# Reading a nanobody's interface with a Suppressor of fused-like protein

The target is a Suppressor of fused-like domain-containing protein from Bacillaceae: MWPFKKRQKVSGSGAPVYKYESKETKFEGVRDYDFEAKEKFEHHIETYIGKINGVFHEIVSNLVHLDVYHVAPTPEKPFHTLVTHGMSDLAMDVPPGAEDWRFAELVCFLPKEYDISDDAFQDDRNYWPIGNLKFLARFPHEYNTWLAYGHTLQNGNPIQPFTSGTKLCASLLIPPTIVDGKFFSLKVRDDKNIFIYNVMPIYKEEMDYKMEHGVDNLCERFDLFGVNDIYNLNRMNTCK

The starting binder is a 112-residue nanobody: EVQLVESGGGLVQAGGSLRLSCVASGIGVRLDAMAWYRQPPGNERDWVATIMYKYPFYADSVKGRFTVSRDNAKNTLYLQMNSLEPEDTATYYCWDMGEVIWGQGTLVTVSS

Computed backbone of the complex, before any changes:
């Protein structure tokens, strides 16, 4: 079983919008584990982000073994970094001609003040960034599609805020911009490159603007209004 | 329909430079995420560089020698290639992520 719209056409502005119905999807079997990629990926994080301080393990996965690595803030990088691992153990279903883009991982950046303790993460209102990363990392495999630059995914159907106290309600994939640009890609082998996208929470108006004017024009508005990669539930809506 | 046309290839001595251009034309054309690829003789296409918004990204093999850029007013993607070596000999292709389309290619030959 798959969503009502399995896949929308990727526009020249860079983004399909995935809308899905609440249907249970069963997947067969456990996919192969890429041990070489894991070692290189951990080294890549430590080289360009920092020391891995912890791992949020996924308890259940039908297709991939998904973890979220945590790098704690430093004076030089005063933000938490959360990076998925395991999404790239399985190739996404990409259009013909996009085969080099079939392996991806996801990253997000939280304010240094964000409470990432185990106790705080018992509350779904605080856990949502991890939950969203895990959901997005499984999404292309569960729905036989791909995620790449400029893609958006609304939270829920009907669309709803990620947590209380904000109207942020959709995810946008863009390159990470607050760390060394070399973090964006990792060559594991001649036939495997992993691309690591920043998951930016956005407002409905920003998603609508991106669909009409393209992701680069939305990114220009982020620059104009001083919006960067670090999560802020109360940031200005740049398209209101 | 979006069309991509590469130009600027040619014969150059090792150590030399070339600048490739890719002009995008057609209804709805945008230069959001575009990439350069190259296909050496007898080999498969390899990714070379991508630009996303204002952020360039490079394959390790060309880092420090090649620069990707674009001019939105001209709907043109560029690849500045410096310190060219014979191993850079290839047909260079422009590629658009949005429509997943290729240009026709422009041949670069680097002589020793």
């Amino acid at each position: 079983m798959w969503p009502f719209k399995k896949r929308q056409k990727v526009s020249g502005s860079g983004a399909p919008v995935y809308k899905y119905e609440s249907k249970e999807t069963k997947f067969e079997g456990v996919r192969d584990y890429d041990f070489e990629a894991k070692e290189k990926f951990e080294h890549h994080i430590e080289t360009y982000i920092g020391k891995i301080n912890g791992v949020f393990h996924e308890i259940v996965s039908n297709l991939v073994h998904l973890d979220v690595y945590h790098v704690a803030p430093t004076p030089e990088k005063p933000f938490h970094t959360l990076v998925t691992h395991g999404m790239s153990d399985l190739a996404m279903d990409v259009p013909p001609g996009a085969e080099d883009w079939r392996f991806a991982e996801l990253v997000c950046f939280l304010p240094k003040e964000y409470d990432i303790s185990d106790d705080a993460f018992q509350d779904d209102r605080n856990y949502w960034p991890i939950g969203n990363l895990k959901f997005l990392a499984r999404f292309p495999h569960e729905y036989n599609t791909w995620l790449a630059y400029g893609h958006t995914l609304q939270n829920g159907n009907p669309i709803q805020p990620f947590t209380s106290g904000t109207k942020l309600c959709a995810s946008l994939l863009i390159p990470p911009t607050i760390v060394d640009g070399k973090f964006f890609s990792l060559k594991v082998r001649d036939d495997k490159n992993i691309f690591i996208y920043n998951v930016m929470p956005i407002y409905k108006e920003e998603m609508d603007y991106k669909m009409e004017h393209g992701v680069d024009n939305l990114c220009e508005r982020f620059d104009l209004f001083g919006v960067n990669d670090i999560y802020n539930l109360n940031r200005m809506n740049t398209c209101k | 329909e979006v069309q991509l046309v590469e130009s600027g290839g040619g014969l150059v001595q090792a150590g030399g430079s070339l600048r490739l251009s890719c002009v995008a034309s057609g209804i709805g054309v945008r230069l959001d995420a575009m990439a350069w690829y190259r296909q050496p003789p007898g080999n498969e296409r390899d990714w070379v560089a991508t630009i996303m918004y204002k952020y360039p990204f490079y394959a390790d093999s060309v880092k420090g020698r090649f620069t990707v850029s674009r001019d939105n007013a001209k709907n043109t993607l560029y690849l500045q290639m410096n310190s060219l070596e014979p191993e850079d000999t290839a047909t260079y292709y422009c590629w658009d992520m949005g429509e997943v389309i290729w240009g026709q290619g422009t041949l670069v030959t680097v002589s020793s």

The site includes target loops bearing P95 to W101, W146, Y149 and P175, a helical patch around F184, and a largely helical, acidic stretch from E212 to D223. Numbering is sequential along each chain and follows no antibody scheme.

All structures and outcomes here are computed rather than measured, and real binding may differ. Each variant is made from, and compared with, the best design so far, called the parent sequence.

## CDR3 beside target Y149

Q: Binder G98 has no steady contact with the target. Does G98M retain, exceed or fall short of the parent sequence's binding?

A: It retains the predicted binding. The methionine only grazes target Y149, probably burying too little surface to matter, and is not kept.

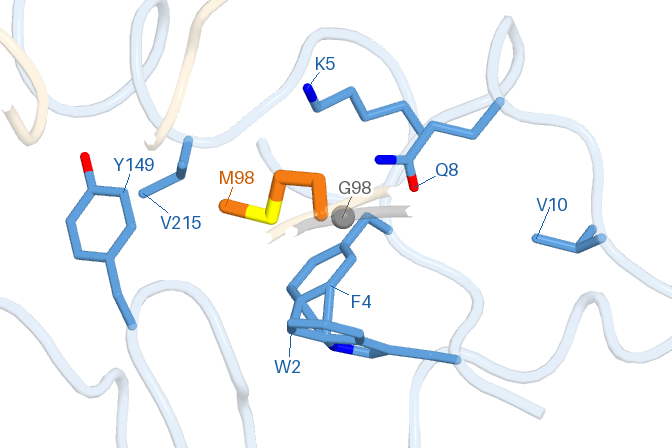
G98M near target Y149 and V215, with the old side chain gray, the new one orange and target residues blue. The close-ups each come from a single predicted structure, whose polar contacts are dashed; the text goes by what most predictions agree on, which may be fewer bonds.

Q: Binder M97 rests against target W101 and Y149. True or false: M97W makes a weaker binder.

A: True, it is predicted to be far weaker. Tryptophan additionally reaches target W146 and A148, but hydrogen bonds disappear between binder Y37 and target D100, and between binder W95 and the target G97 backbone. The rigid ring may push its neighbours out of place. Methionine stays.

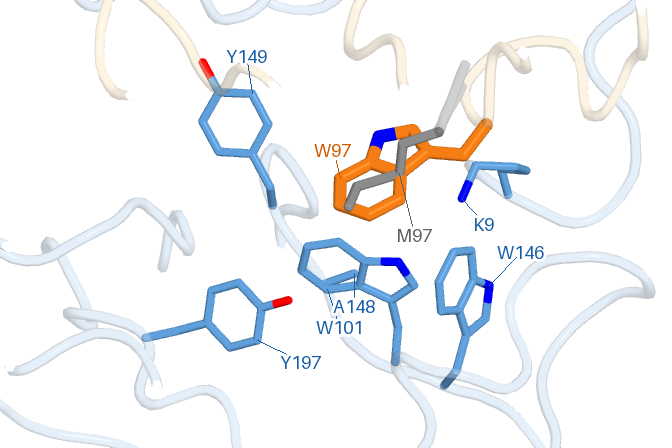
M97W among target W101, W146, A148 and Y149.

## CDR1 and the target around V215

Q: Binder A33 leans on target Y149. Tighter or looser binding after A33G?

A: Tighter, in the prediction. Glycine only brushes target Y149 and D216, but binder D32 gains a hydrogen bond to the target V215 backbone, and binder Y37 settles against target D100. Removing the methyl group may give the loop room or flexibility to seat better. A33G joins the parent sequence.

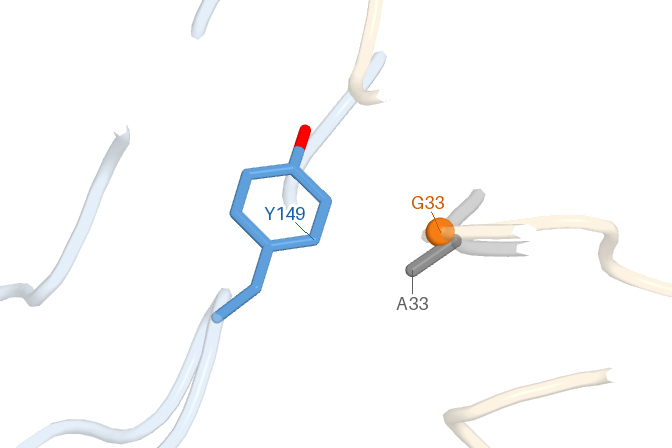
A33G beside target Y149.

Q: Besides that hydrogen bond, binder D32 touches target G214 and V215 and lies near the like-charged target D216. Is D32L enhancing, neutral or detrimental?

A: Neutral for modelled affinity. Leucine still touches target V215. Losing the hydrogen bond may be offset by relief of charge repulsion. The parent sequence stands.

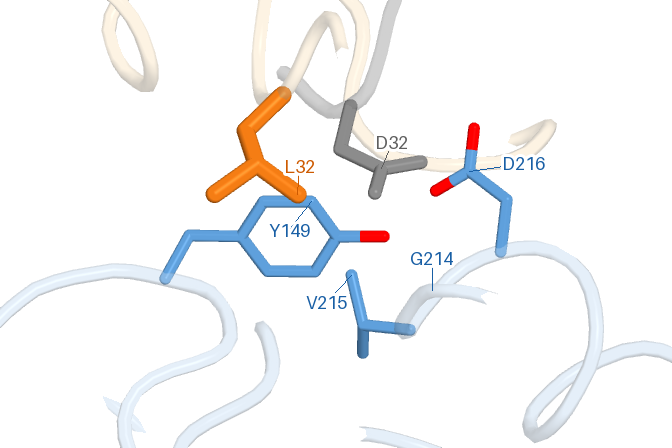
D32L with target G214, V215 and D216.

## CDR2 and its neighbours

Q: Binder F57 lies against target P175, G181 and F184. How does F57R change binding?

A: It severely erodes predicted binding. The nanobody adopts a different pose, with arginine touching target W101 and forming a salt bridge with target D100. A charged side chain probably suits the original nonpolar patch poorly, and the variant is dropped.

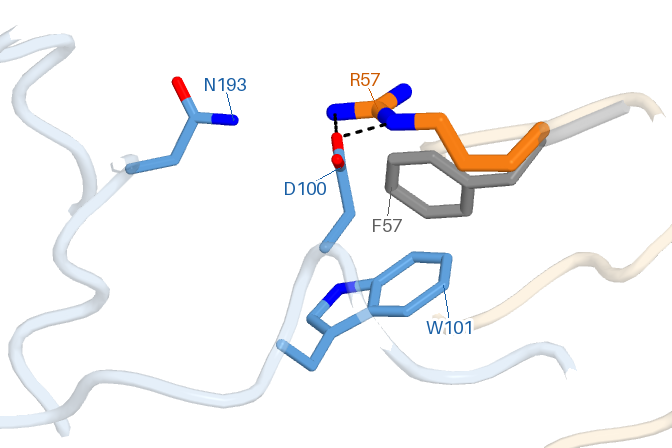
F57R near target D100 and W101, with the old binder laid onto the new pose.

Q: Binder G33 skims target Y149 and D216, while F57 covers the target's F184 patch. Which binds more tightly, G33N+F57L or the parent sequence?

A: The parent sequence is expected to, and it stays. Asparagine hardly meets target Y149, leucine contacts target F184 and F195, and binder W95 loses its hydrogen bond. Crowding at 33 or losing the ring at 57 could be responsible.

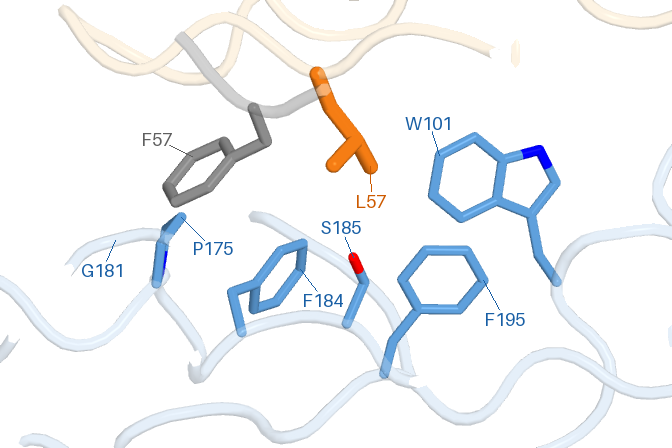
F57L with target P175, F184 and F195.

Q: Binder M52 touches target W101 and Y149, and shares target P175 and F184 with binder F57. Does M52A+F57V match, exceed or fall short of the parent sequence?

A: It falls far short in computed binding and is discarded. Alanine keeps methionine's partners except target W101, while valine meets target F184 and S185. Shrinking both side chains probably leaves this hydrophobic region underfilled.

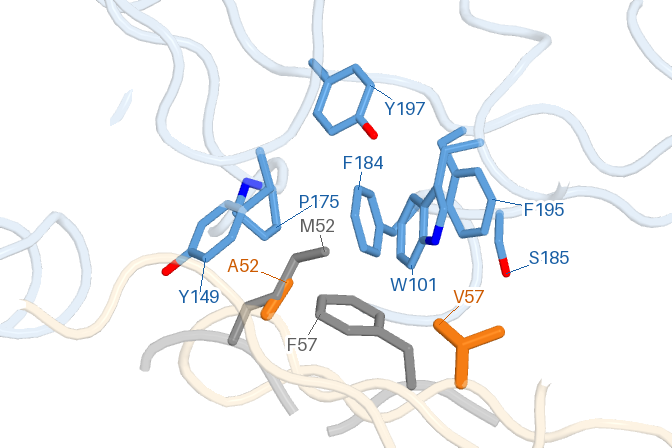
M52A+F57V among target W101, Y149, P175 and F184.

Q: Take binder G33, lightly touching target Y149, and binder F57, on the target's F184 patch. True or false: G33S+F57W weakens binding.

A: True, and the predicted loss is large. Serine presses against target Y149, while tryptophan keeps target P175 and F184 and hydrogen-bonds to the G181 backbone. Added bulk at either position may spoil the fit despite that bond. Neither replacement is kept.

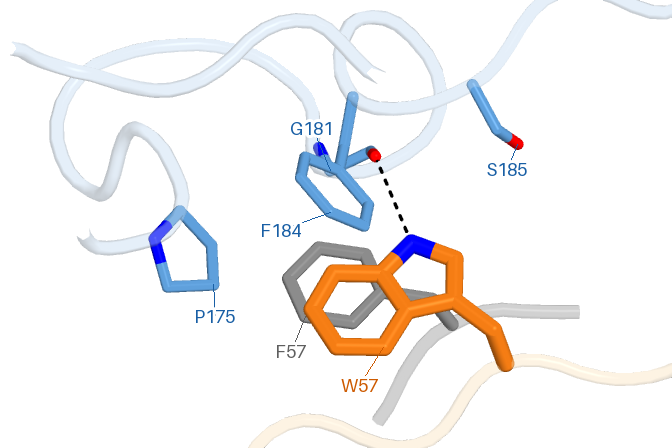
F57W with target P175, G181 and F184.

Q: Binder Y53 lies along target D216, C219, E220 and D223, hydrogen-bonding to D223. Tighter or looser after Y53A?

A: Much looser, as modelled. Its backbone still bonds to target Y149 and D216, but alanine nestles only against target C219, and the D223 bond is gone. Tyrosine, which stays, probably suits this helix by pairing a broad ring with a hydroxyl for the carboxylate.

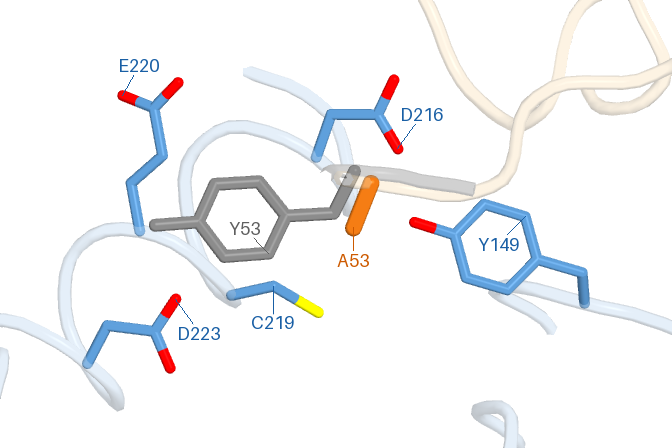
Y53A facing target D216, C219, E220 and D223.

## The CDR3 and CDR1 flanks

Q: Binder V100 sits among target P95, G97, A98 and W146. How would you classify V100D: enhancing, neutral or detrimental?

A: Detrimental to predicted affinity. The aspartate keeps only target P95, and binder W95 loses its bond to the target G97 backbone. This largely nonpolar niche probably cannot repay the cost of stripping water from a charge. Valine remains.

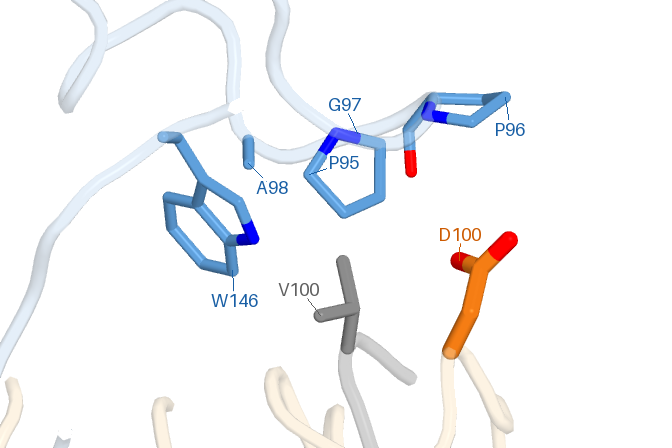
Binder V100D with target P95, G97, A98 and W146.

Q: Binder G33 makes only glancing contact with target Y149 and D216. Briefly, what does G33S alone do?

A: It erodes computed binding and is set aside. Serine rests on target Y149, and binder D32 loses its bond to the target V215 backbone. Alanine and serine both trail glycine, suggesting that this loop fits best without a side chain here. G33S+F57W fares worse still, so tryptophan probably adds its own penalty in that pair.

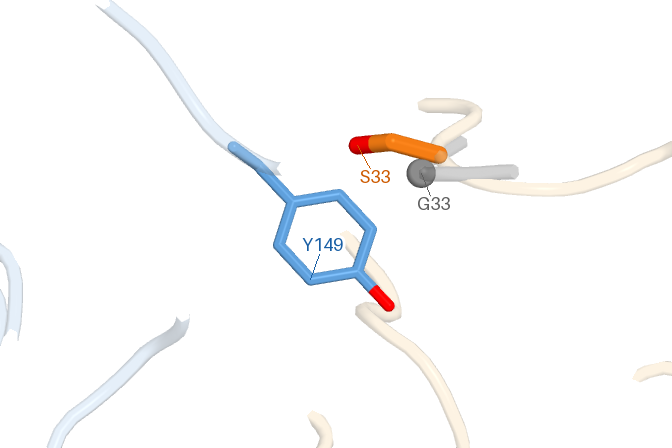
G33S beside target Y149.

Q: Binder D32 touches target G214 and bonds to the V215 backbone, close to target D216. Which binds more tightly, D32Y or the parent sequence?

A: Neither; they look equivalent in the prediction. Tyrosine contacts target Y149 and V215 without the hydrogen bond. As with leucine, nonpolar contact and reduced repulsion may balance that loss. Aspartate stays.

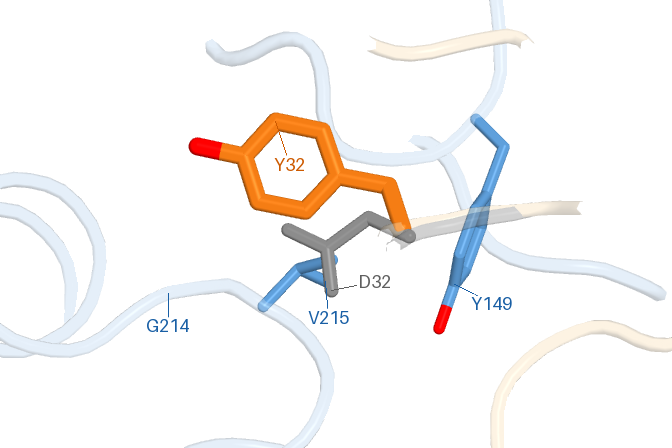
D32Y near target Y149, G214 and V215, with the old binder laid onto the new pose.

## Around target F184, Y149 and the acidic helix

Q: Binder F57 meets target P175, G181 and F184, and binder M97 meets target W101 and Y149. Does F57L+M97I retain, exceed or fall short of the parent sequence's binding?

A: It is predicted to fall short and is dropped. Leucine again touches target F184 and F195, while isoleucine keeps target W101 but trades Y149 for W146. Binder R30 and Y37 lose hydrogen bonds to target E212 and W101, respectively. Either change in shape might disturb the seating.

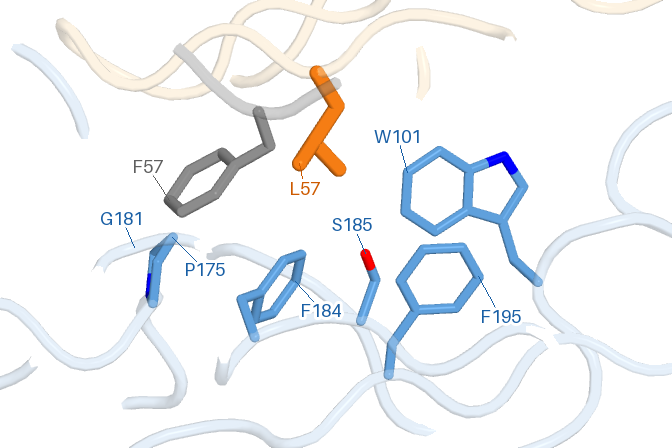
F57L among target P175, G181, F184 and F195.

Q: Binder Y53 spans the target's acidic helix, and F57 occupies its F184 patch. True or false: Y53N+F57Y makes a weaker binder.

A: True, far weaker as modelled, so the pair is not kept. Asparagine preserves the backbone bonds but otherwise touches only target C219, and the new tyrosine touches only target F184. The resemblance to Y53A suggests that lost helix coverage is costly.

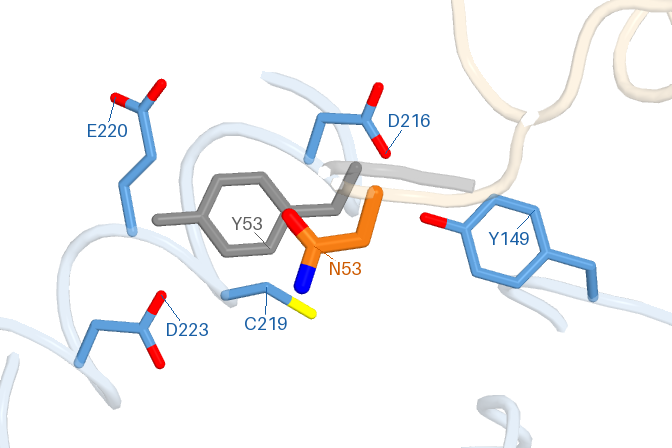
Y53N facing target D216, C219, E220 and D223.

Q: Binder F57 contacts target P175, G181 and F184. Tighter or looser after F57Y alone?

A: Tighter, by prediction, and F57Y enters the parent sequence. Tyrosine keeps only target F184, so the contacts do not explain the gain. The result does point to Y53N as the source of the preceding loss.

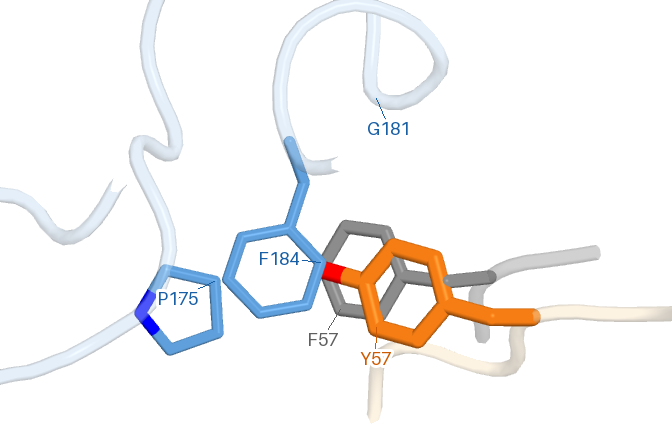
F57Y with target P175, G181 and F184.

Q: Binder M52 touches target W101, Y149, P175 and F184, while binder G98 has no steady partner. Is M52L+G98Q enhancing, neutral or detrimental?

A: Enhancing for predicted affinity, and both replacements are kept. Leucine gives up only target W101, and glutamine hydrogen-bonds to the target Y149 backbone. Binder R30 gains a bond to the target H213 backbone, while binder Y53 loses its backbone bond to target D216. Glutamine's bond or leucine's shape may help, but neither replacement is tested alone.

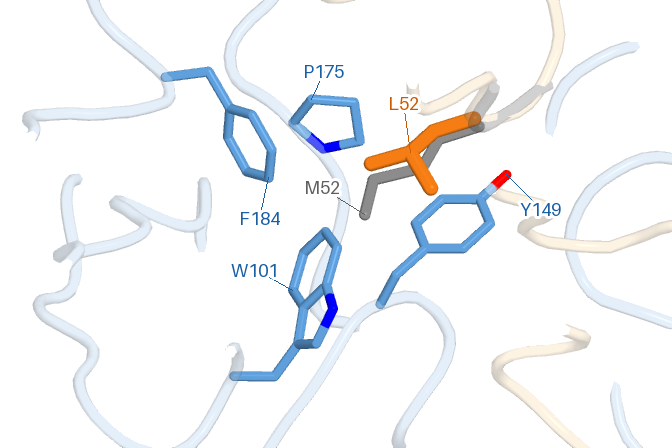
M52L among target W101, Y149, P175 and F184.

## The whole interface

The best design carries A33G+M52L+F57Y+G98Q. Its interface is confidently modelled, and it is predicted to bind far better than the starting nanobody.

Its sequence is: EVQLVESGGGLVQAGGSLRLSCVASGIGVRLDGMAWYRQPPGNERDWVATILYKYPYYADSVKGRFTVSRDNAKNTLYLQMNSLEPEDTATYYCWDMQEVIWGQGTLVTVSS

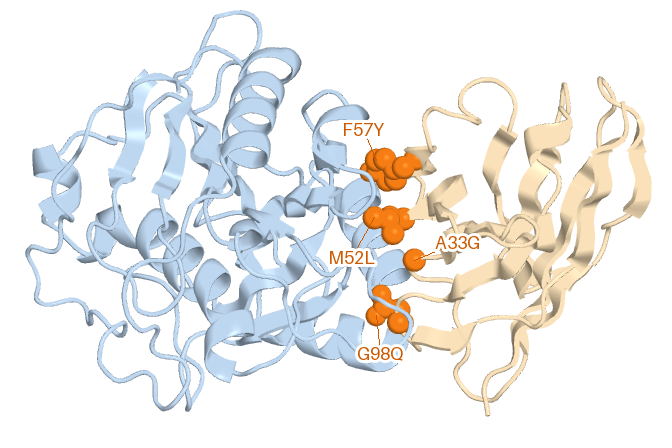
The final complex, with the target pale blue, the binder pale orange and side chains that differ from the start as orange spheres.

What does this target want from a binder? In CDR2, the predictions favor tyrosine at 53 along the acidic helix, tyrosine at 57 against target F184, and a substantial hydrophobic side chain at 52. They also favor glycine at binder position 33, flexible methionine at 97 and nonpolar valine at 100, with L52 and Q98 supported as a pair. Binder position 32 tolerates aspartate, leucine or tyrosine. Binder R30, Y37 and W95 supply hydrogen bonds, and binder K54 and R70 form salt bridges with target D223 and D216, although no variant tests these positions.

The predictions argue against a small residue at binder position 53, arginine at 57, aspartate at 100, tryptophan at 97, even a small side chain at 33, and shrinking 52 and 57 together.